# Reading a nanobody interface on a DUF7660 protein

The target was a bacterial DUF7660 domain-containing protein, possibly one domain of a longer chain. Its largely helical binding site combined acidic residues with aromatic and aliphatic ones.

Target sequence: MRELTAQVNNISSREDFIKFLSALLADLQADRSAWENNTLDKYLGGIKSWTEDMNGYYVNMGKPTPENVNWRVFAEILMAATIYE

Starting binder, a 123-residue nanobody: EVQLVESGGGLVQPGGSLRLSCAASGFTLSRYGMSWVRQAPGKGLEWIGRIKAFGRALYNPSLKSLVTISRDNSKNTLYLQMNSLRAEDTATYYCARPKREMGSSRLESLAYWGQGTTVTVSS

The two are predicted to dock like this:
Amino acid sequence: MRELTAQVNNISSREDFIKFLSALLADLQADRSAWENNTLDKYLGGIKSWTEDMNGYYVNMGKPTPENVNWRVFAEILMAATIYE
Amino acid sequence: EVQLVESGGGLVQPGGSLRLSCAASGFTLSRYGMSWVRQAPGKGLEWIGRIKAFGRALYNPSLKSLVTISRDNSKNTLYLQMNSLRAEDTATYYCARPKREMGSSRLESLAYWGQGTTVTVSS
């Protein structure tokens, strides 16, 4: 799960995003209980919660807040949704 | 080593205000959701509220108007401001952290606890 965060930082293309999705699916299949948000409704809730709060993450990291969704931002949302409340 | 140390408790008169501190060490506070929980003498744990890792604080509805949770990331410190205190607010107050970064800070998910600081509201 944390290792996926490092992979996300290197996403710059549609192809990188697809590879990330494969890794994300494999992570779920390897240990479903490691995902706090491991049902569809919890995962969608996680997507919502991260999208609401993500500006705070970028501010805390000293990064500019994204104005648009690119492949990396999309992947960040999907990765954070595995756990974010 | 993860450590949480609460301070700022003491004797306060009814109607008074108090700010509790929770000094965190061994981890970066800004990466975790954090909770405040209290236990009145002879009672069970009562969740006061939580602050999300990157978002806003959420509160027990019965306490929402009386408490404010905040943090100072530069000091790695969590705060609980309490106002309009009453005798029923007499308790030991704990800060607590979930097991994982960004994880749930709901009561059932809290893994690391401080020793607590005692607040007594009495005339």

Each round ranked a variant with two substitutions against the current lead, the best design up to that point. All structures and binding effects here were predicted, not measured. Numbering is sequential along each chain and follows no antibody scheme.

## CDR2 and the acidic patch

Round 1 paired S30G with K52D and was, in summary, a large predicted setback. The binder's Lys52, in CDR2, had formed a salt bridge with target Asp53 and rested against Tyr84 and Glu85, while Ser30 in CDR1 only grazed target Asn60. The variant could not be placed reliably, plausibly because aspartate brought negative charge to an acidic surface.

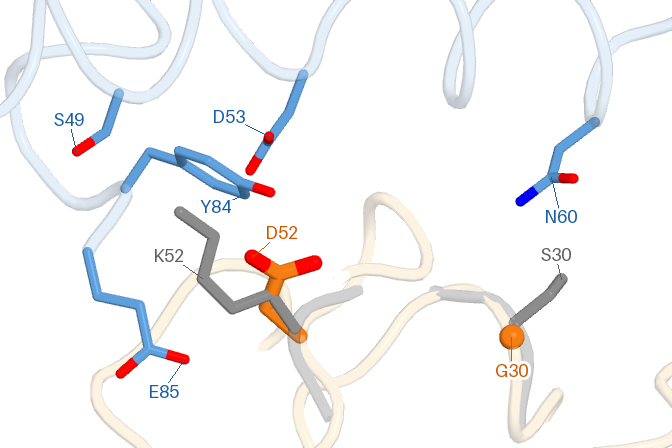
K52D and S30G overlaid on the earlier pose near target Asp53, Asn60 and Glu85, with old side chains gray, new ones orange and target residues blue. Throughout, dashed lines are the polar contacts of just the one model drawn; some don't hold up in repeat predictions, and the text doesn't count them.

I'd call round 2, K52R with S105A, a winner for predicted binding. The binder's Arg52 formed salt bridges with both target Glu52 and Asp53, and hydrogen bonds with Ser49 and the Glu85 backbone. Arginine's broad, charged tip can serve several partners, which may have outweighed the hydrogen bonds to target Glu85 that S105A removed from CDR3. Binder Phe54 also gained a backbone hydrogen bond to target Tyr84. Both substitutions were carried forward.

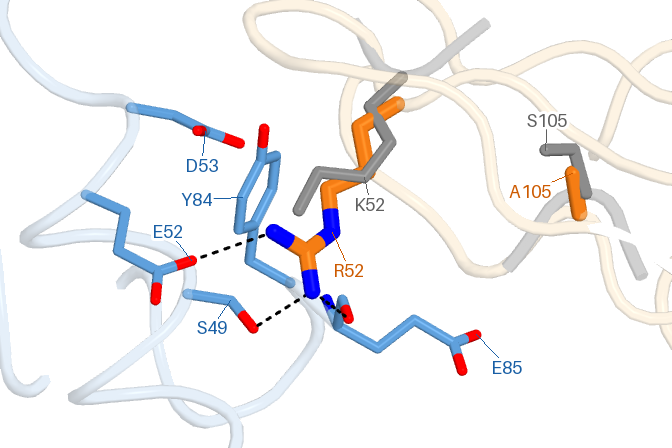
K52R and S105A beside target Ser49, Glu52, Asp53, Tyr84 and Glu85.

With R52N and S104G in round 3, predicted affinity seemed far lower than the current lead's. No dependable binding pose emerged. Short, neutral asparagine could not reproduce the arginine's salt bridges, and glycine removed a CDR3 side chain that had hydrogen-bonded to target Glu85. Either loss could have mattered.

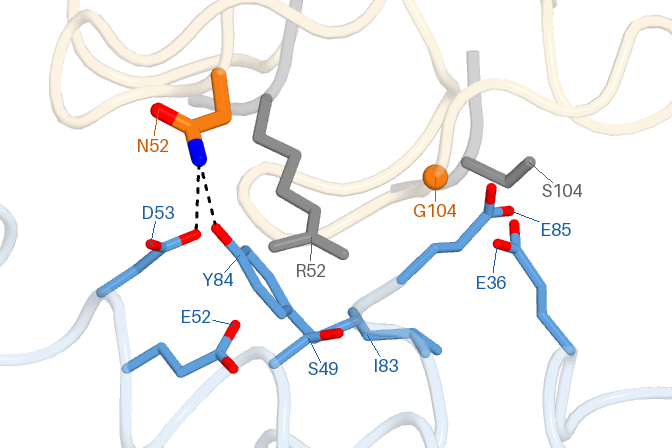
R52N and S104G near target Glu36, Glu52, Asp53 and Glu85.

The S30L and R52D variant of round 4 was modelled as a far worse binder. Binder Ser30 had made a backbone hydrogen bond to target Asn60, but the new complex was too uncertain to show its fate. As in round 1, charge repulsion at binder position 52 was a likely cause.

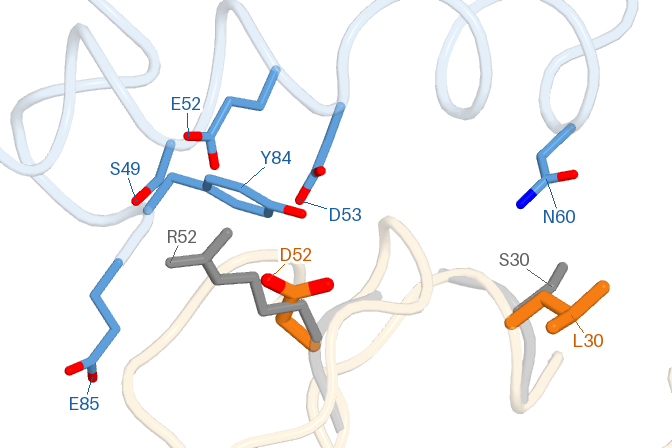
R52D and S30L overlaid on the earlier pose near target Glu52, Asp53 and Asn60.

## The edges of the interface in CDR3 and CDR1

Summary for E101R and G103A in round 5: a large predicted setback. CDR3's Glu101 and Gly103 had only brushed target Ile83, with the glycine also near target Glu36, and the variant had no convincing pose. Such light contacts did not explain the result, though the loop may have needed glycine's flexibility.

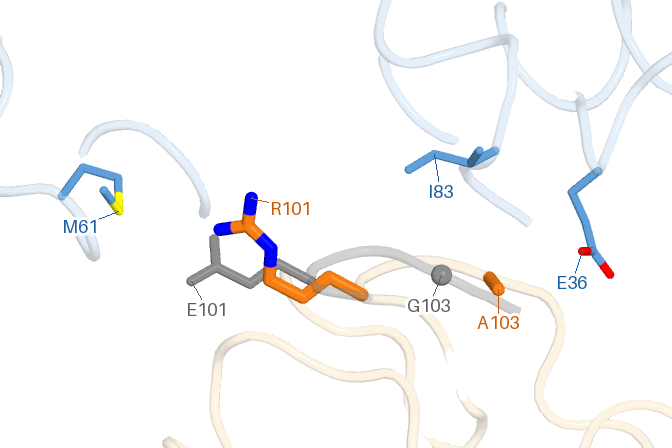
G103A and E101R with target Glu36, Met61 and Ile83.

Round 6 brought R31G and S109L, which I'd call a predicted winner. Glycine gave up the packing of CDR1's Arg31 against target Met61, while Leu109 in CDR3 just reached target Glu36, where serine had made no lasting contact. Binder Arg52 also lost its hydrogen bond to the target's Glu85 backbone. The contacts offered no clear reason for the gain, but this variant became the current lead.

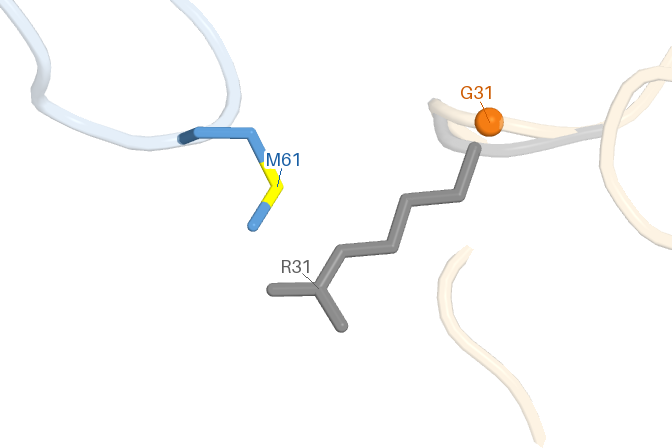
R31G beside target Met61.

Adding E101Y and L109M in round 7 appeared to raise computed affinity. In CDR3, Tyr101 only skimmed target Ile83, as glutamate had, whereas Met109 settled against target Glu36. Flexible, unbranched methionine may have fitted better than leucine, although its contribution was not isolated. Both substitutions were kept.

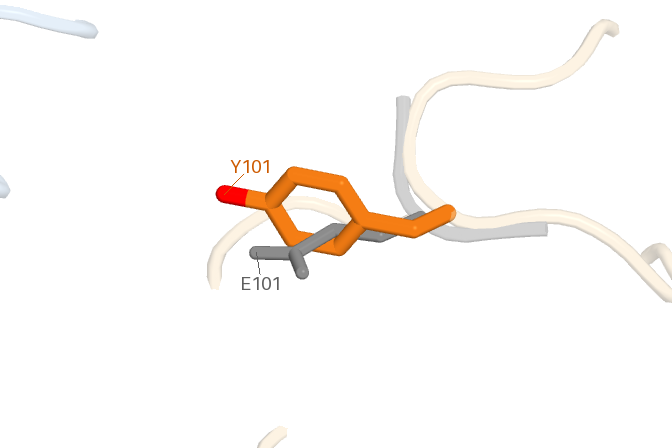
E101Y, with no target residue close enough to be drawn.

## The aromatic patch and its surroundings

Round 8's variant, F54Y with R100S, was predicted to bind worse than the current lead. Phe54 in CDR2 had lain against target Trp50, Gly56, Tyr57 and Asn60, and tyrosine kept those contacts while adding Asp53. In CDR3, Arg100 had hydrogen-bonded to the target's Ala34 backbone and leaned on Ile83, whereas serine scarcely reached Glu36 and Ile83. That lost reach was the visible cost, but tyrosine could have contributed too.

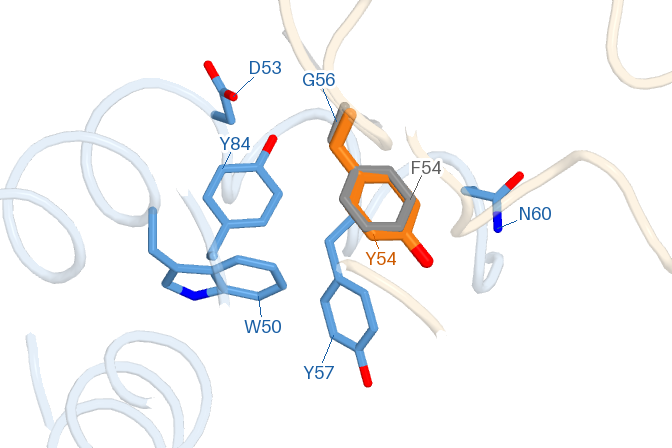
F54Y among target Trp50, Asp53, Gly56, Tyr57 and Asn60.

In round 9, F54L and R106Y amounted to a large predicted setback. Binder Leu54 still met target Trp50 and Tyr57, but exchanged packing against Gly56 and Asn60 for Asp53 and Tyr84. CDR3's Tyr106, like the arginine before it, hardly touched target Glu85. Elsewhere, contacts shifted both ways: binder Ser104, for example, lost a hydrogen bond to target Glu85 and gained one to Glu36. A flat ring may suit the aromatic patch better than leucine, though removing a positive charge near the acidic site could also have hurt.

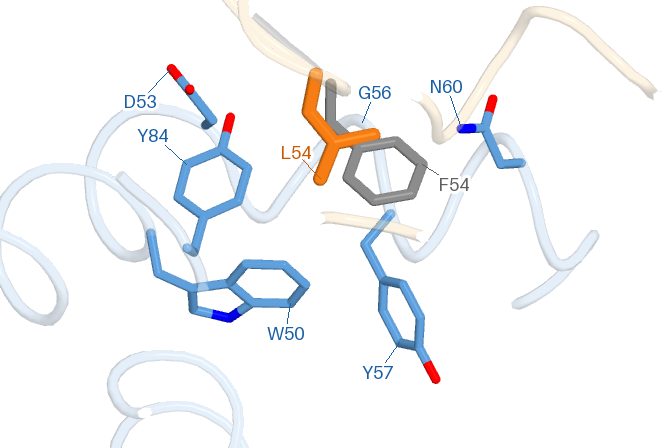
F54L among target Trp50, Gly56, Tyr57, Asn60 and Tyr84.

I'd call A53I with S104Y, round 10, a heavy loser for predicted binding. CDR2's Ala53 had sat just within reach of target Tyr84, and binder Ser104 had hydrogen-bonded to target Glu36 and Glu85. The variant gave no trustworthy pose, perhaps because one or both positions lacked room for a bulky, rigid replacement.

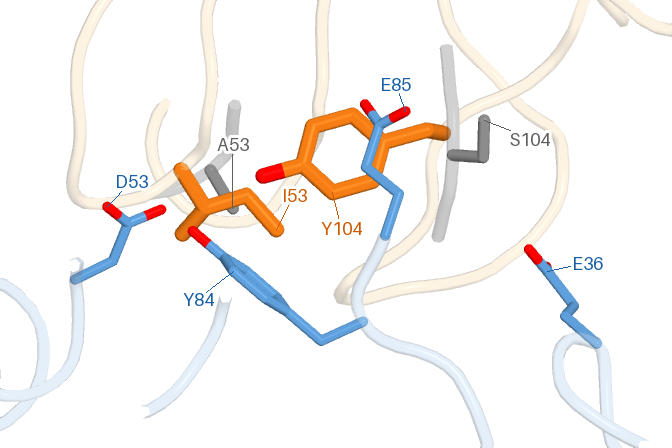
S104Y and A53I overlaid on the earlier pose near target Glu36, Tyr84 and Glu85.

Round 11 combined S30R and F54Y, and expected affinity came out lower than the current lead's. Binder Ser30 had been hydrogen-bonded to target Asn60, whereas arginine merely rested against it. Binder Tyr54 kept phenylalanine's contacts. The missing bond was a plausible cause, as was an unhelpful hydroxyl on a mostly nonpolar patch.

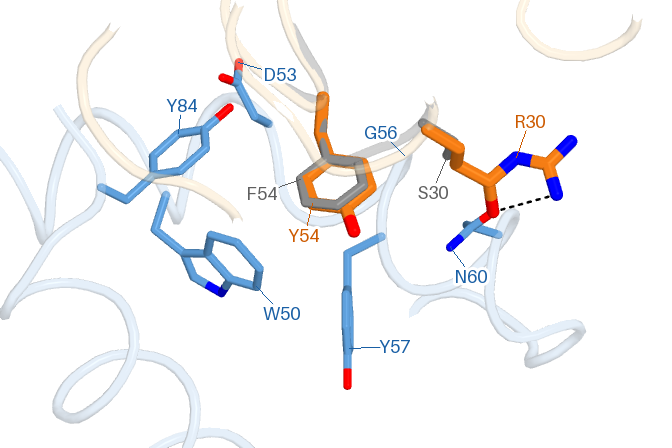
F54Y and S30R near target Trp50, Tyr57 and Asn60.

## Around the target's C-terminus

With R56G and S104R, the round 12 variant was a worse binder in the prediction. Glycine removed CDR2's faint contact between Arg56 and target Asp53. Binder Arg104 kept the backbone hydrogen bond to target Glu36, bonded to Asn37 and formed a salt bridge with Glu85, but also approached the target's positive Lys42. That repulsion, or the loss of binder Arg52's hydrogen bond to target Ser49, may have outweighed the new contacts.

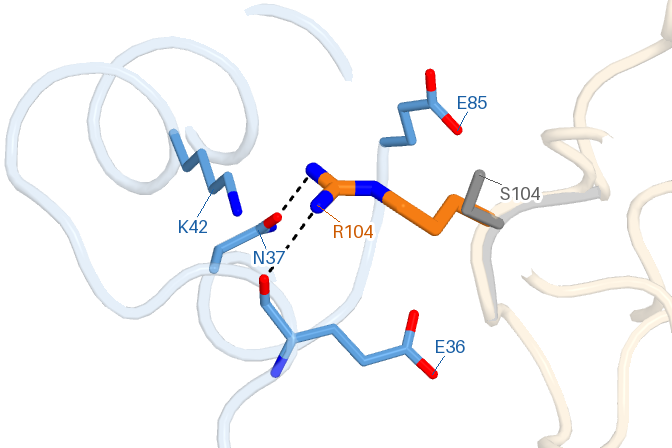
S104R among target Glu36, Asn37, Lys42 and Glu85.

The verdict on G55N and A105Y in round 13 was a large predicted setback. CDR2's Gly55 had lightly touched target Asp53 and Tyr84, and binder Ala105 had grazed target Glu85. With no reliable model of the new complex, crowding or a distorted CDR2 turn could only be guesses.

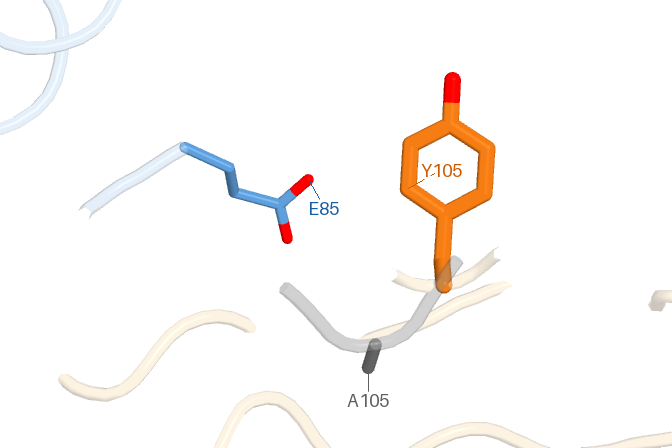
A105Y overlaid on the earlier pose beside target Glu85.

Round 14 tried R52N with F54W, a pair I'd call a loser by a wide predicted margin. The variant's position on the target was unresolved. Asparagine again lacked the charge to pair with target Glu52 and Asp53, and tryptophan may have been too large for phenylalanine's place against target Trp50 and Tyr57.

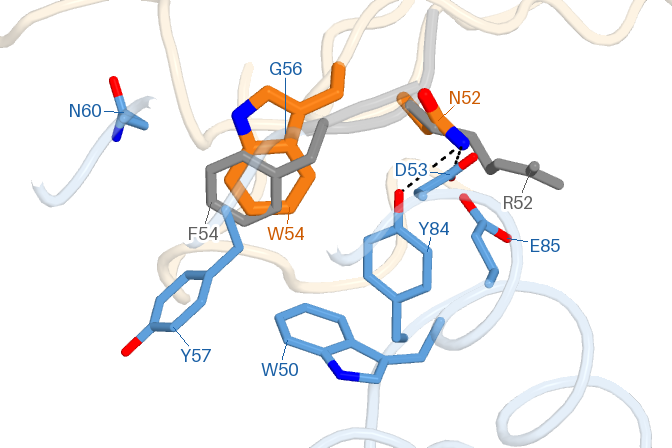
F54W and R52N near target Trp50, Asp53, Tyr57, Tyr84 and Glu85.

For R50F and S104T in round 15, modelled affinity seemed lower than the current lead's. Binder Thr104 preserved serine's contacts, while Phe50 in CDR2 still lay against target Glu85 but lacked arginine's salt bridge. New contacts elsewhere, including a salt bridge from binder Arg100 to target Glu36, apparently did not compensate. This suggested that the charge at binder position 50 was useful.

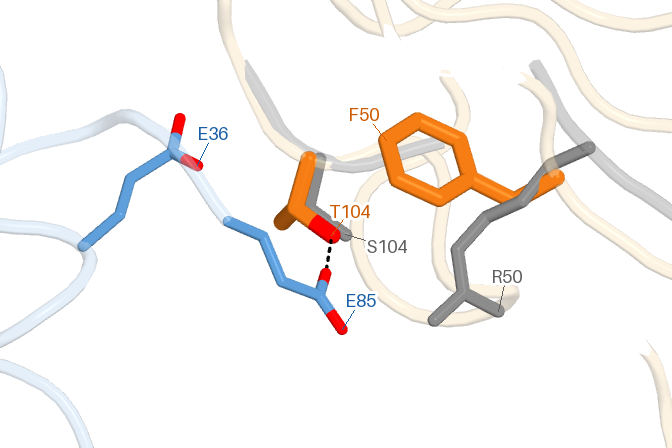
S104T and R50F beside target Glu36 and Glu85.

## Across the helical face

The round 16 variant, S30R with R100S, was computed to be a poorer binder than the current lead. It lost the hydrogen bonds from binder Ser30 to target Asn60 and from binder Arg100 to target Ala34, along with firm packing against Ile83. Rounds 8, 11 and 16 covered every pairing of S30R, F54Y and R100S, so no one substitution could explain all three declines.

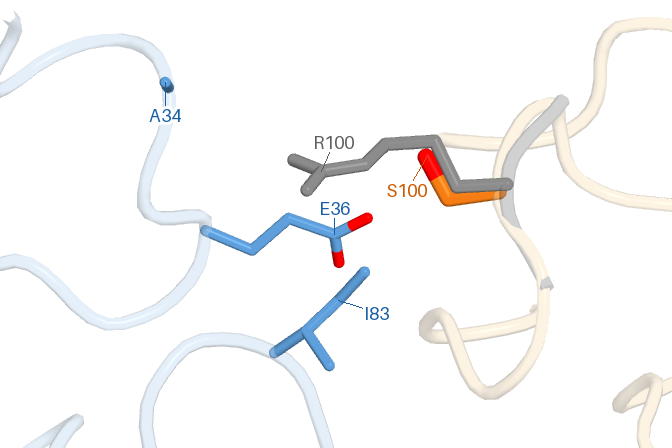
R100S near target Ala34, Glu36 and Ile83.

Summary for round 17, R52L with F54Y: a large setback in predicted binding. No credible pose was found. Leucine could offer neither salt bridges to target Glu52 and Asp53 nor a side-chain hydrogen bond to Ser49. Since other F54Y variants had retained a pose, losing arginine was the likelier main cause.

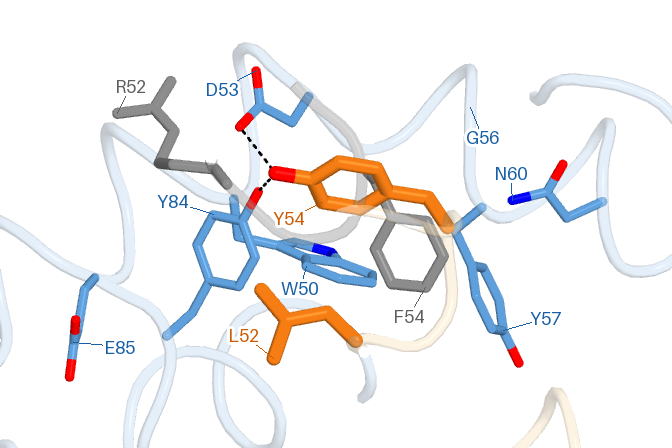
F54Y and R52L near target Trp50, Asp53, Tyr57 and Glu85.

I'd call A53V with F54Y, in round 18, a heavy loser for modelled binding. Binder Val53 grazed target Tyr84 just as alanine had, and binder Tyr54 kept the ring's contacts, although the hydrogen bond from binder Ser30 to target Asn60 disappeared. These modest changes hardly explained so large a drop. Together with round 10, the result hinted that CDR2 tolerated branching at position 53 poorly.

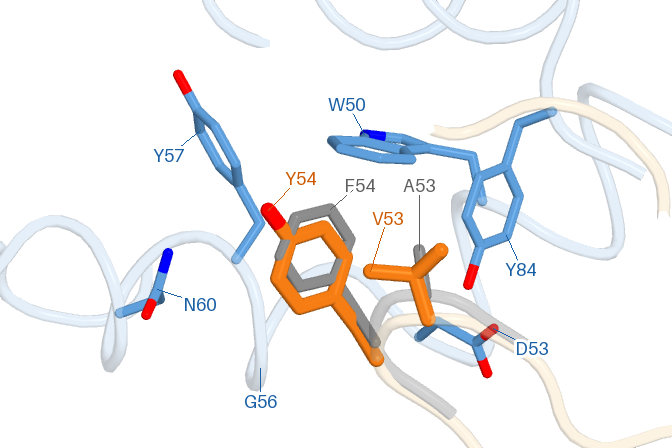
F54Y and A53V near target Trp50, Tyr57, Asn60 and Tyr84.

## What this target wants from a binder

The best design overall was the round 7 variant, carrying R31G, K52R, E101Y, S105A and S109M relative to the start. It was predicted to bind far better than the starting nanobody, with moderate confidence in its modelled interface.

Final sequence: EVQLVESGGGLVQPGGSLRLSCAASGFTLSGYGMSWVRQAPGKGLEWIGRIRAFGRALYNPSLKSLVTISRDNSKNTLYLQMNSLRAEDTATYYCARPKRYMGSARLEMLAYWGQGTTVTVSS

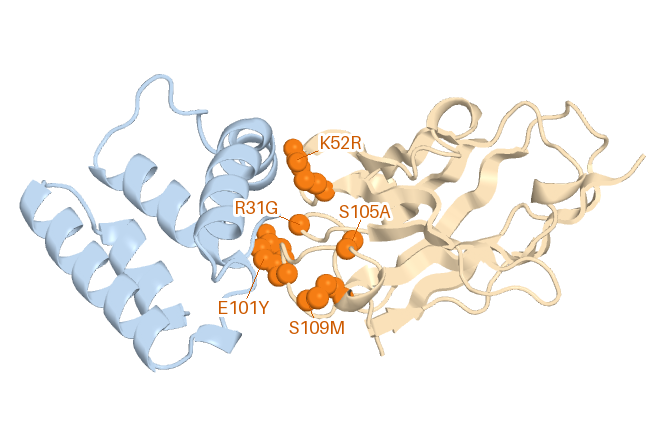
The whole final complex, with the target pale blue, the binder pale orange and side chains that differ from the start as orange spheres.

Because substitutions came in pairs, preferences at single positions remained inferences. In CDR2, the predictions favored positive charge beside an aromatic ring: Arg52 facing target Ser49, Glu52 and Asp53, Arg50 paired with target Glu85, and Phe54 against target Trp50, Gly56 and Tyr57.

Around that core, they favored small hydrogen-bonding residues, with binder Ser30 at target Asn60 and binder Ser104 at target Glu36 and Glu85. Long CDR3 side chains completed the interface: Arg100 reached target Ala34 and Ile83, Met109 lay against target Glu36, and Met102, which was never varied, covered target Trp50 and Ile83.

The predictions disfavored variants with an acidic or neutral residue at binder position 52, any tested replacement for Phe54, or the loss of Arg50, Arg100, Ser30 or Ser104. They also favored keeping binder positions 53, 55, 103 and 105 small, even though those residues made little contact with the target.